Scientist: This site mixes positive charges, hydrogen-bonding groups and exposed greasy side chains, so a binder must cover the nonpolar patches without stranding the polar groups between them. The target is a winged helix-turn-helix domain-containing protein from Legionellales, possibly just one domain of it.

Target: MEINNSCSNSLSTQRKKILKHFEKCPQLSTMQARNDLGILHPGGRIMELRKKGYEIVTHWISEPDSNGDIHRIGLYVYQGKGE

The starting minibinder, 94 residues long: SERIRIAAYYLSDPLAEQLYEAEKAGSEEAEDRFASIIVKMMIEDMKRNGIEPDNLDTISSIIKISLKDIDTEFSRKFARRVERKAEEYIRENN

Co-folded model of the target and the binder:
Amino acid sequence: MEINNSCSNSLSTQRKKILKHFEKCPQLSTMQARNDLGILHPGGRIMELRKKGYEIVTHWISEPDSNGDIHRIGLYVYQGKGE
Amino acid sequence: SERIRIAAYYLSDPLAEQLYEAEKAGSEEAEDRFASIIVKMMIEDMKRNGIEPDNLDTISSIIKISLKDIDTEFSRKFARRVERKAEEYIRENN
């Protein structure tokens, strides 16, 4: 049953997962967020973390999809907390 | 549809980035500039994915899905600006 997984992955939980990831590795791609952390749309969480004082730089990288079409996704690089 | 969902998935990070920059800049001129960037990206991605950029309901759906987890007064304002610019594009190209 998949219904309760959405409650366990609240927006607050998603931000905590991203920060925990940055403790181990300062880089997080959109694909890693989706596949490893269960965060479908990490860009919004990154925006929220930036508002909280976390310094995060976005790079755009190119990734092929399963059909071979090239798409631009985010690569987020944690620089440190300014406060 | 699947194509709309895919378009929204790939638009979501760029949209969040431009939304953040627009809110940080705090001026109507900057908001307009960042919204224009999103419209251009969205139109290019739609064409690349076989979606004709001629239907405002389709464009509105892509934007709404892309902002699903960002529901603030500012994000709704910014989304309306992106929609208005997309509507202008449709009018000028149809």

How do they meet?

Colleague: The structures are computed rather than measured, as is every verdict on whether binding rises or falls. The binder's first helix makes most of the contacts. Its Tyr10 lies against target His71 and Ile73, its Asp13 hydrogen-bonds to target Thr30, Tyr76 and the Gly43 backbone, and its Glu17 and Glu23 pair with target Arg50 and Lys51. Each round changes the parent, meaning the best binder so far, and only an improvement replaces it.

Scientist: Is binding impaired by Asp13→Tyr with Tyr20→Gly?

Colleague: Yes, severely, in the prediction, and no reliable complex emerges. Tyrosine probably cannot fit where the small aspartate makes its hydrogen bonds. Glycine removes the ring covering target Met47, Arg50 and Lys51, and tends to loosen a helix. Either could be responsible.

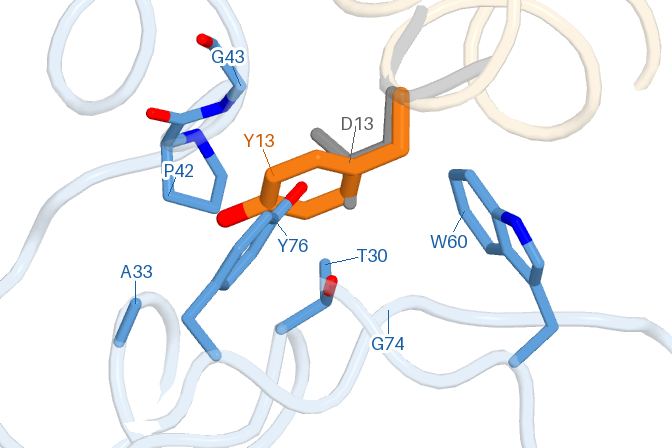
Asp13→Tyr is overlaid on the parent's pose near target Thr30, Gly43 and Tyr76, with the old side chain gray, the new one orange and target residues blue. Dashes in these pictures mark polar contacts in a single prediction; the discussion ignores those that don't recur across predictions.

Scientist: I only have budget for improvements. Does Pro14→Thr with Asp69→Asn qualify?

Colleague: It doesn't; predicted binding goes down. Binder position 14 trades packing on target Trp60 for a hydrogen bond to target Arg72. In the binder's loop, Asn69 keeps a backbone hydrogen bond with target Arg45 but leaves target Leu11. The lost packing may outweigh the new bond.

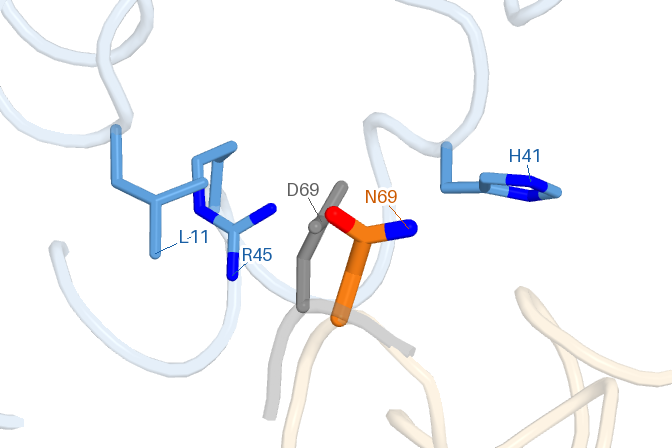
Asp69→Asn is shown with target Leu11, His41 and Arg45.

Scientist: Evaluate Asp13→Val with Pro14→Tyr: better binder, worse binder, or equivalent?

Colleague: Worse binder, as modelled. Binder Tyr14 still rests on target Trp60, and binder Val13 touches target Thr30 and Trp60, but valine's side chain cannot make aspartate's hydrogen bonds. Binder Arg48 also comes near target Arg72, possibly adding repulsion.

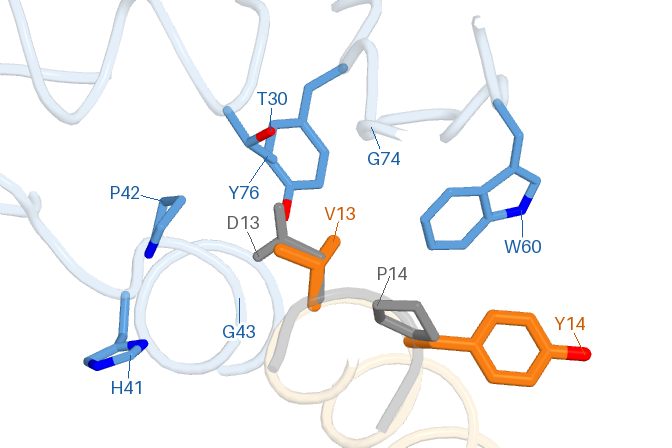
Asp13→Val and Pro14→Tyr appear beside target Thr30, Trp60 and Tyr76.

Scientist: We are deciding what to keep, so should Tyr10→Thr with Glu17→Arg bind worse than the parent?

Colleague: Yes, it is predicted to be far worse, with no dependable placement. Threonine likely falls short of target His71 and Ile73, while arginine brings a positive charge to where the parent has an acid paired with target Arg50.

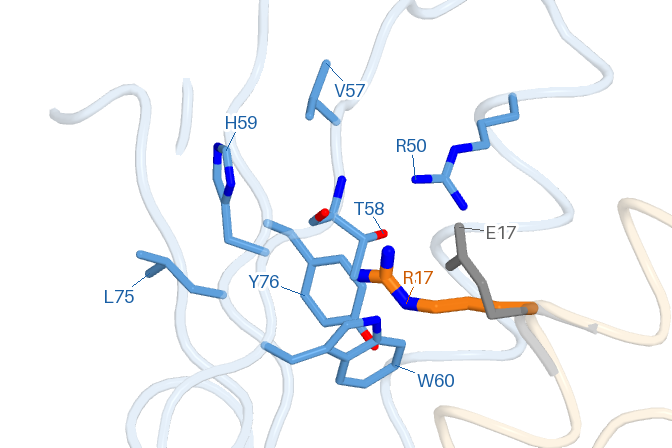
Glu17→Arg is overlaid on the parent's pose near target Arg50, Thr58 and Trp60.

Scientist: Is binding impaired by Tyr9→Asp with Glu17→Asp?

Colleague: Not at all; predicted binding is enhanced, and this becomes the parent. Binder Tyr9 lies against target Thr30, Arg34 and Leu40. Its replacement keeps the Leu40 contact, adding a backbone hydrogen bond with Arg34 and a hydrogen bond to target His41. Binder Asp17 retains the salt bridge to target Arg50 and the hydrogen bond to target Thr58, with a shorter chain that may cost less to hold still. The credit cannot be divided between them.

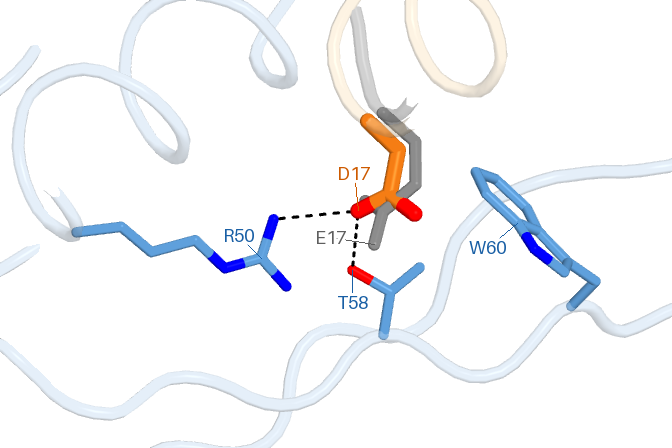
Glu17→Asp is shown with target Arg50, Thr58 and Trp60.

Scientist: Does Tyr10→Phe with Asp13→Asn qualify as an improvement?

Colleague: It doesn't; computed binding drops sharply, and the docking becomes uncertain. Both changes roughly preserve shape, but one removes a hydroxyl, and the other removes a charge and turns a hydrogen-bond acceptor into a donor. That suggests polar chemistry matters at one or both positions.

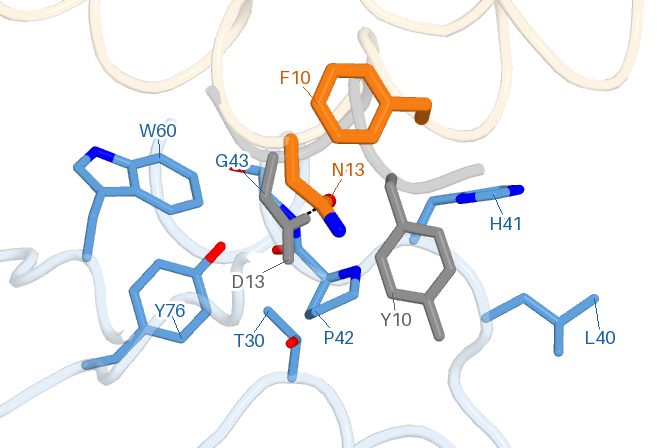
Asp13→Asn and Tyr10→Phe appear with target Thr30, Gly43 and Tyr76.

Scientist: Evaluate Ile6→Lys with Leu19→Lys: better, worse, or equivalent?

Colleague: Much worse, by prediction, with no trustworthy pose. In the parent's first helix, Ile6 has no steady partner, while Leu19 leans on target Met47. Lysine is probably a poor substitute there, and extra positive charge may be unwelcome near this basic site.

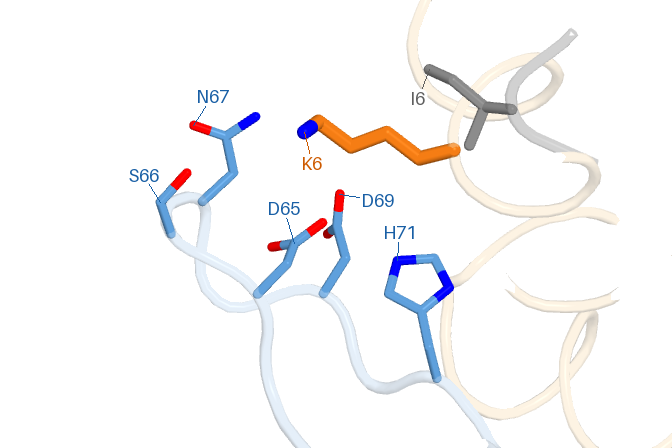
Ile6→Lys is shown near target Asp65, Asn67 and His71.

Scientist: Should Leu19→Ala with Ile65→Met bind worse than the parent?

Colleague: Yes, it is expected to. Binder Ala19 no longer reaches target Met47, and position 65, in the third helix, loses its glancing touch on target His41. Binder Asp69 picks up that histidine, but binder Ile70 leaves target Gly44. Thinner nonpolar packing is a plausible cause.

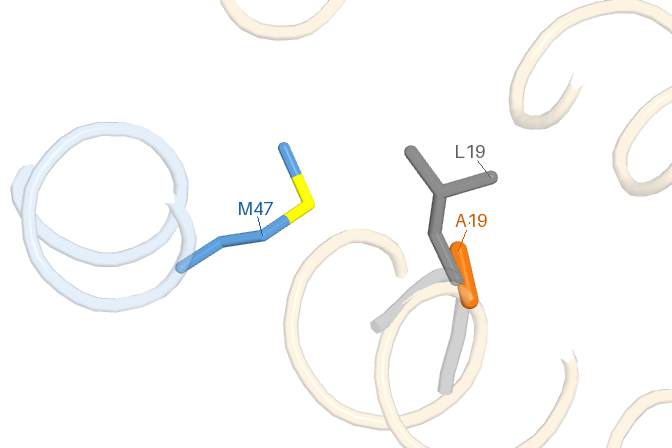
Leu19→Ala appears beside target Met47.

Scientist: Is binding impaired by Pro14→Gly with Glu44→Asp?

Colleague: Yes, impaired in the model. Glycine only grazes target Trp60, where proline's ring offers a packing surface. In the binder's second helix, the shortened acid at 44 loses its salt bridge to target Arg72. Both losses may contribute.

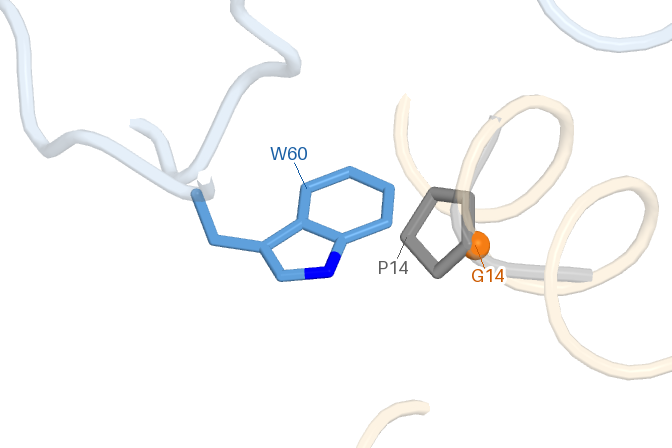
Pro14→Gly is shown with target Trp60.

Scientist: Does Asp13→Glu with Glu44→Asp earn a place in my budget?

Colleague: It doesn't; predicted binding falls. Yet binder Glu13 keeps the aspartate's hydrogen bonds, and here binder Asp44 still reaches target Arg72. Binder Asp9 slips off target Leu40, but the contacts offer no clear explanation.

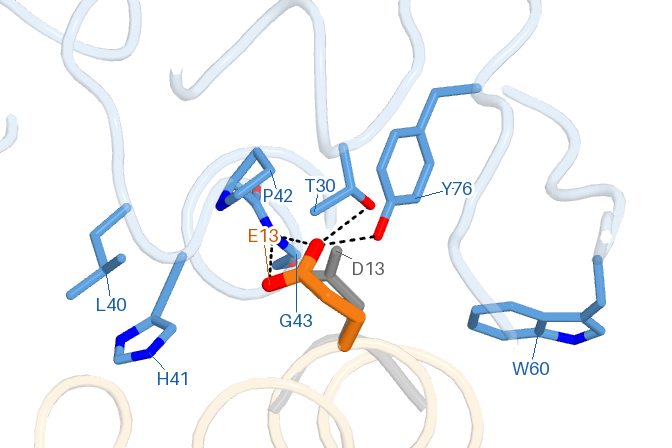
Asp13→Glu appears among target Thr30, His41, Trp60 and Tyr76.

Scientist: Evaluate Asp17→Pro with Lys68→Pro: better, worse, or equivalent?

Colleague: Far worse, as computed, and no convincing complex forms. Proline at 17 removes the acid facing target Arg50 and Thr58. Binder Lys68 only brushes target Leu40 and His41, but both positions are helical, and proline, lacking a backbone amide hydrogen, may disrupt either helix.

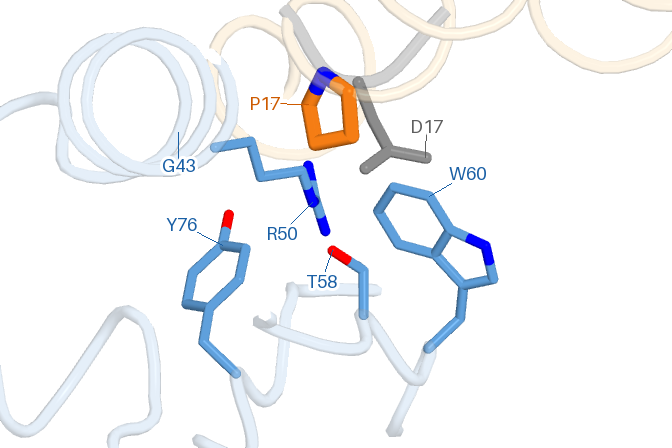
Asp17→Pro is shown with target Arg50, Thr58 and Trp60.

Scientist: Should we expect Tyr10→His with Asp45→Thr to bind worse than the parent?

Colleague: Yes, the prediction is much worse. Binder His10 loses the tyrosine's packing on target His71 and Ile73, and binder position 45, in the second helix, loses its salt bridge to target Arg72. Binder Asp9 and Asp13 also shed contacts, suggesting the disturbance spreads.

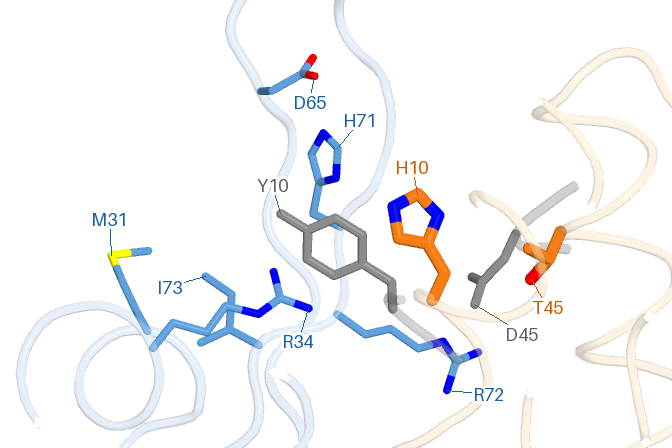
Tyr10→His and Asp45→Thr appear with target His71, Arg72 and Ile73.

Scientist: Is binding impaired by Ser12→Gly with Asp13→Glu?

Colleague: Yes, greatly, as modelled. Binder Glu13 again keeps its hydrogen bonds, but Gly12 gives up serine's contact with target His41, and binder Asp9 loses its hydrogen bonds with target Arg34 and His41. The drop exceeds that of the earlier Glu13 round, which casts suspicion on glycine without isolating it.

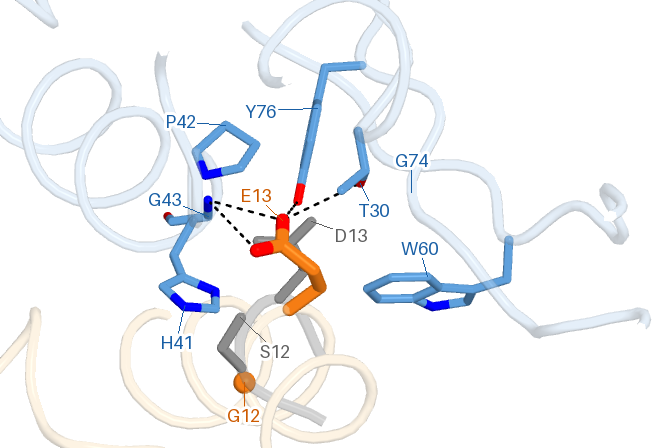
Asp13→Glu and Ser12→Gly are shown near target Thr30, His41 and Tyr76.

Scientist: I can only fund stronger binders. Does Tyr10→Arg with Asp13→Gln qualify?

Colleague: It doesn't; expected binding falls steeply, leaving no reliable pose. A flexible cation replaces the ring against target His71 and Ile73, and a longer, neutral amide replaces the acid bonded to target Thr30 and Tyr76. Both footholds may be compromised.

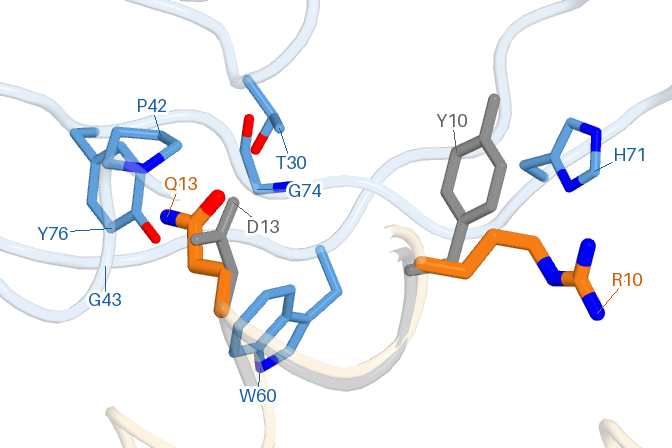
Asp13→Gln and Tyr10→Arg are overlaid on the parent's pose near target Thr30, His71 and Tyr76.

Scientist: Evaluate Tyr20→Trp with Met41→Trp: better, worse, or equivalent?

Colleague: Better binder, by prediction, and both changes carry forward. Binder Trp20 covers target Met47, Arg50 and Lys51 as tyrosine does, with a broader ring suited to methionine and the carbon stems of basic residues. In the second helix, binder Met41 scarcely reaches target Arg72, whereas Trp41 packs against it and target Trp60 and adds a backbone hydrogen bond with that arginine. The new contacts point to position 41, but neither change is tested alone.

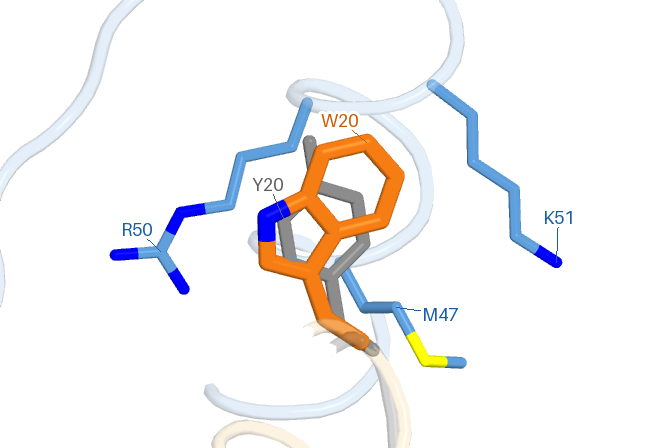
Tyr20→Trp appears with target Met47, Arg50 and Lys51.

Scientist: Should Asp45→Tyr with Asp69→Trp bind worse than this new parent?

Colleague: Yes, far worse in the model. In the parent, these acids form salt bridges with target Arg72 and Arg45, respectively, and both bridges vanish. Binder Tyr45 merely skims target His71, while binder Trp69 keeps its backbone hydrogen bond and gains packing on target His41. Aromatic bulk apparently cannot replace the charge pairing.

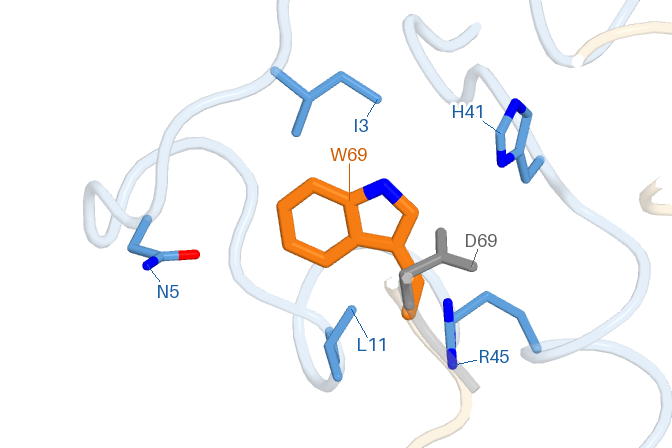
Asp69→Trp is shown with target Leu11, His41 and Arg45.

Scientist: Is binding impaired by Glu23→Arg with Glu44→Arg?

Colleague: Yes, it is predicted to weaken. Salt bridges to target Lys51 and Arg72 become encounters between like charges. That arginine also loses its bridge to binder Asp45 and its hydrogen bond with binder Trp41, so repulsion may unsettle the neighbours too.

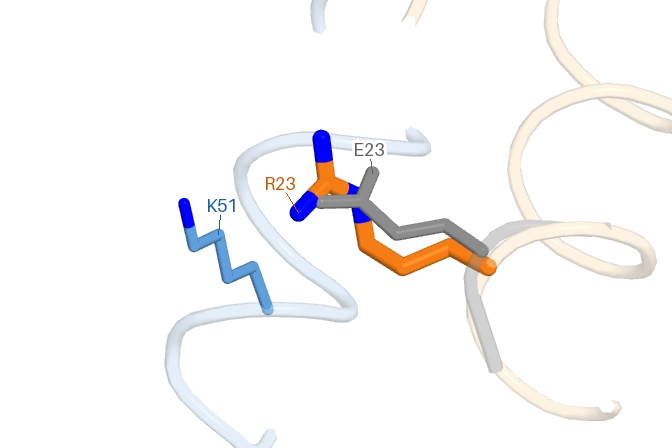
Glu23→Arg appears beside target Lys51.

Scientist: Does Asp9→Asn with Asp17→Met qualify for the budget?

Colleague: It doesn't; computed binding goes far down. Binder Met17 still touches target Thr58 but loses the hydrogen bond to it, along with the contacts to target Arg50 and Trp60. Binder Asn9 holds target His41 but releases target Arg34. Removing two acids from a basic neighbourhood is the likely cost.

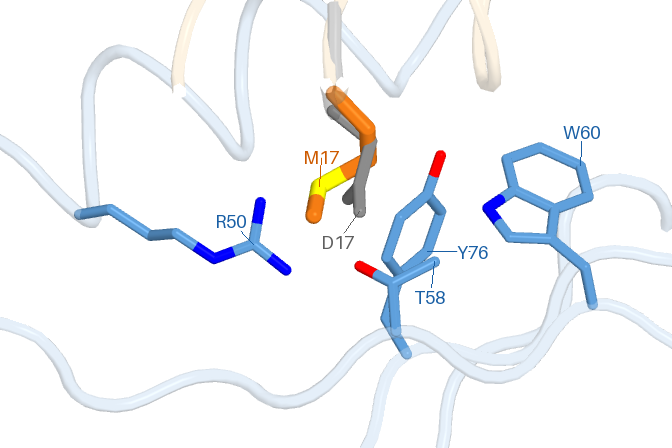
Asp17→Met is shown with target Arg50, Thr58 and Trp60.

Scientist: Evaluate Ala16→Val with Asp45→Asn: better, worse, or equivalent?

Colleague: Much worse, as predicted. Binder Val16 keeps alanine's contact with target Gly43 and adds target Met47, but its bulk may shift the helix, since binder Tyr10 leaves target Ile73 and binder Asp13 loses its bond to target Thr30. Binder Asn45 also forfeits the bridge to target Arg72, which could matter as much.

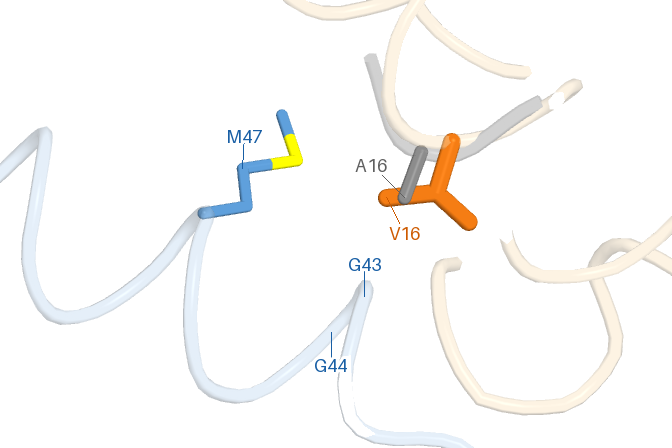
Ala16→Val appears with target Gly43, Gly44 and Met47.

Scientist: Which design comes out best overall?

Colleague: The one carrying Tyr9→Asp, Glu17→Asp, Tyr20→Trp and Met41→Trp. It is predicted to bind far better than the start, and its interface is modelled with confidence.

Its sequence: SERIRIAADYLSDPLADQLWEAEKAGSEEAEDRFASIIVKWMIEDMKRNGIEPDNLDTISSIIKISLKDIDTEFSRKFARRVERKAEEYIRENN

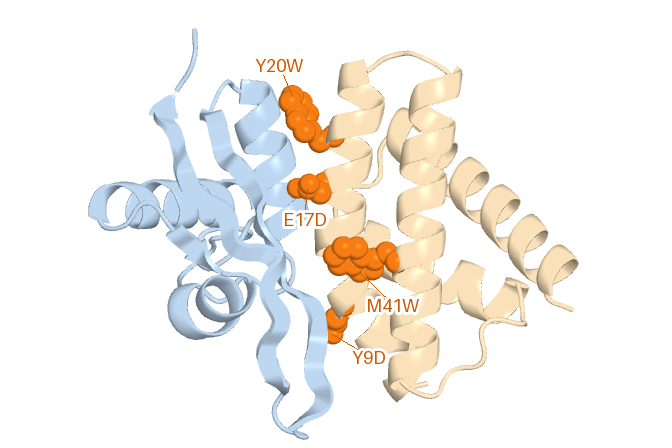
The whole final complex shows the target in pale blue and the binder in pale orange, with side chains that differ from the start as orange spheres.

Scientist: What does this target want from a binder?

Colleague: Because the changes come in pairs, preferences at single positions are inferences. The predictions favor acids facing the target's basic residues: binder Asp17 at target Arg50, binder Glu23 at target Lys51, binder Glu44 and Asp45 at target Arg72, and binder Asp69 at target Arg45. They also favor short, hydrogen-bonding acids at binder position 13, facing target Thr30, Gly43 and Tyr76, and position 9, facing target Arg34 and His41.

Around these, they favor close packing: binder Tyr10 on target Met31, His71 and Ile73, binder Pro14 and Trp41 on target Trp60, and binder Leu19, Trp20 and Ile70 around target Met47. Binder Ser12 and Ala16 supply small side chains against target His41 and Gly43.

The predictions argue against neutralizing or reversing the acids, replacing binder Tyr10 or Asp13 even with close relatives, trimming the packing side chains, and introducing glycine or proline along the binding helix.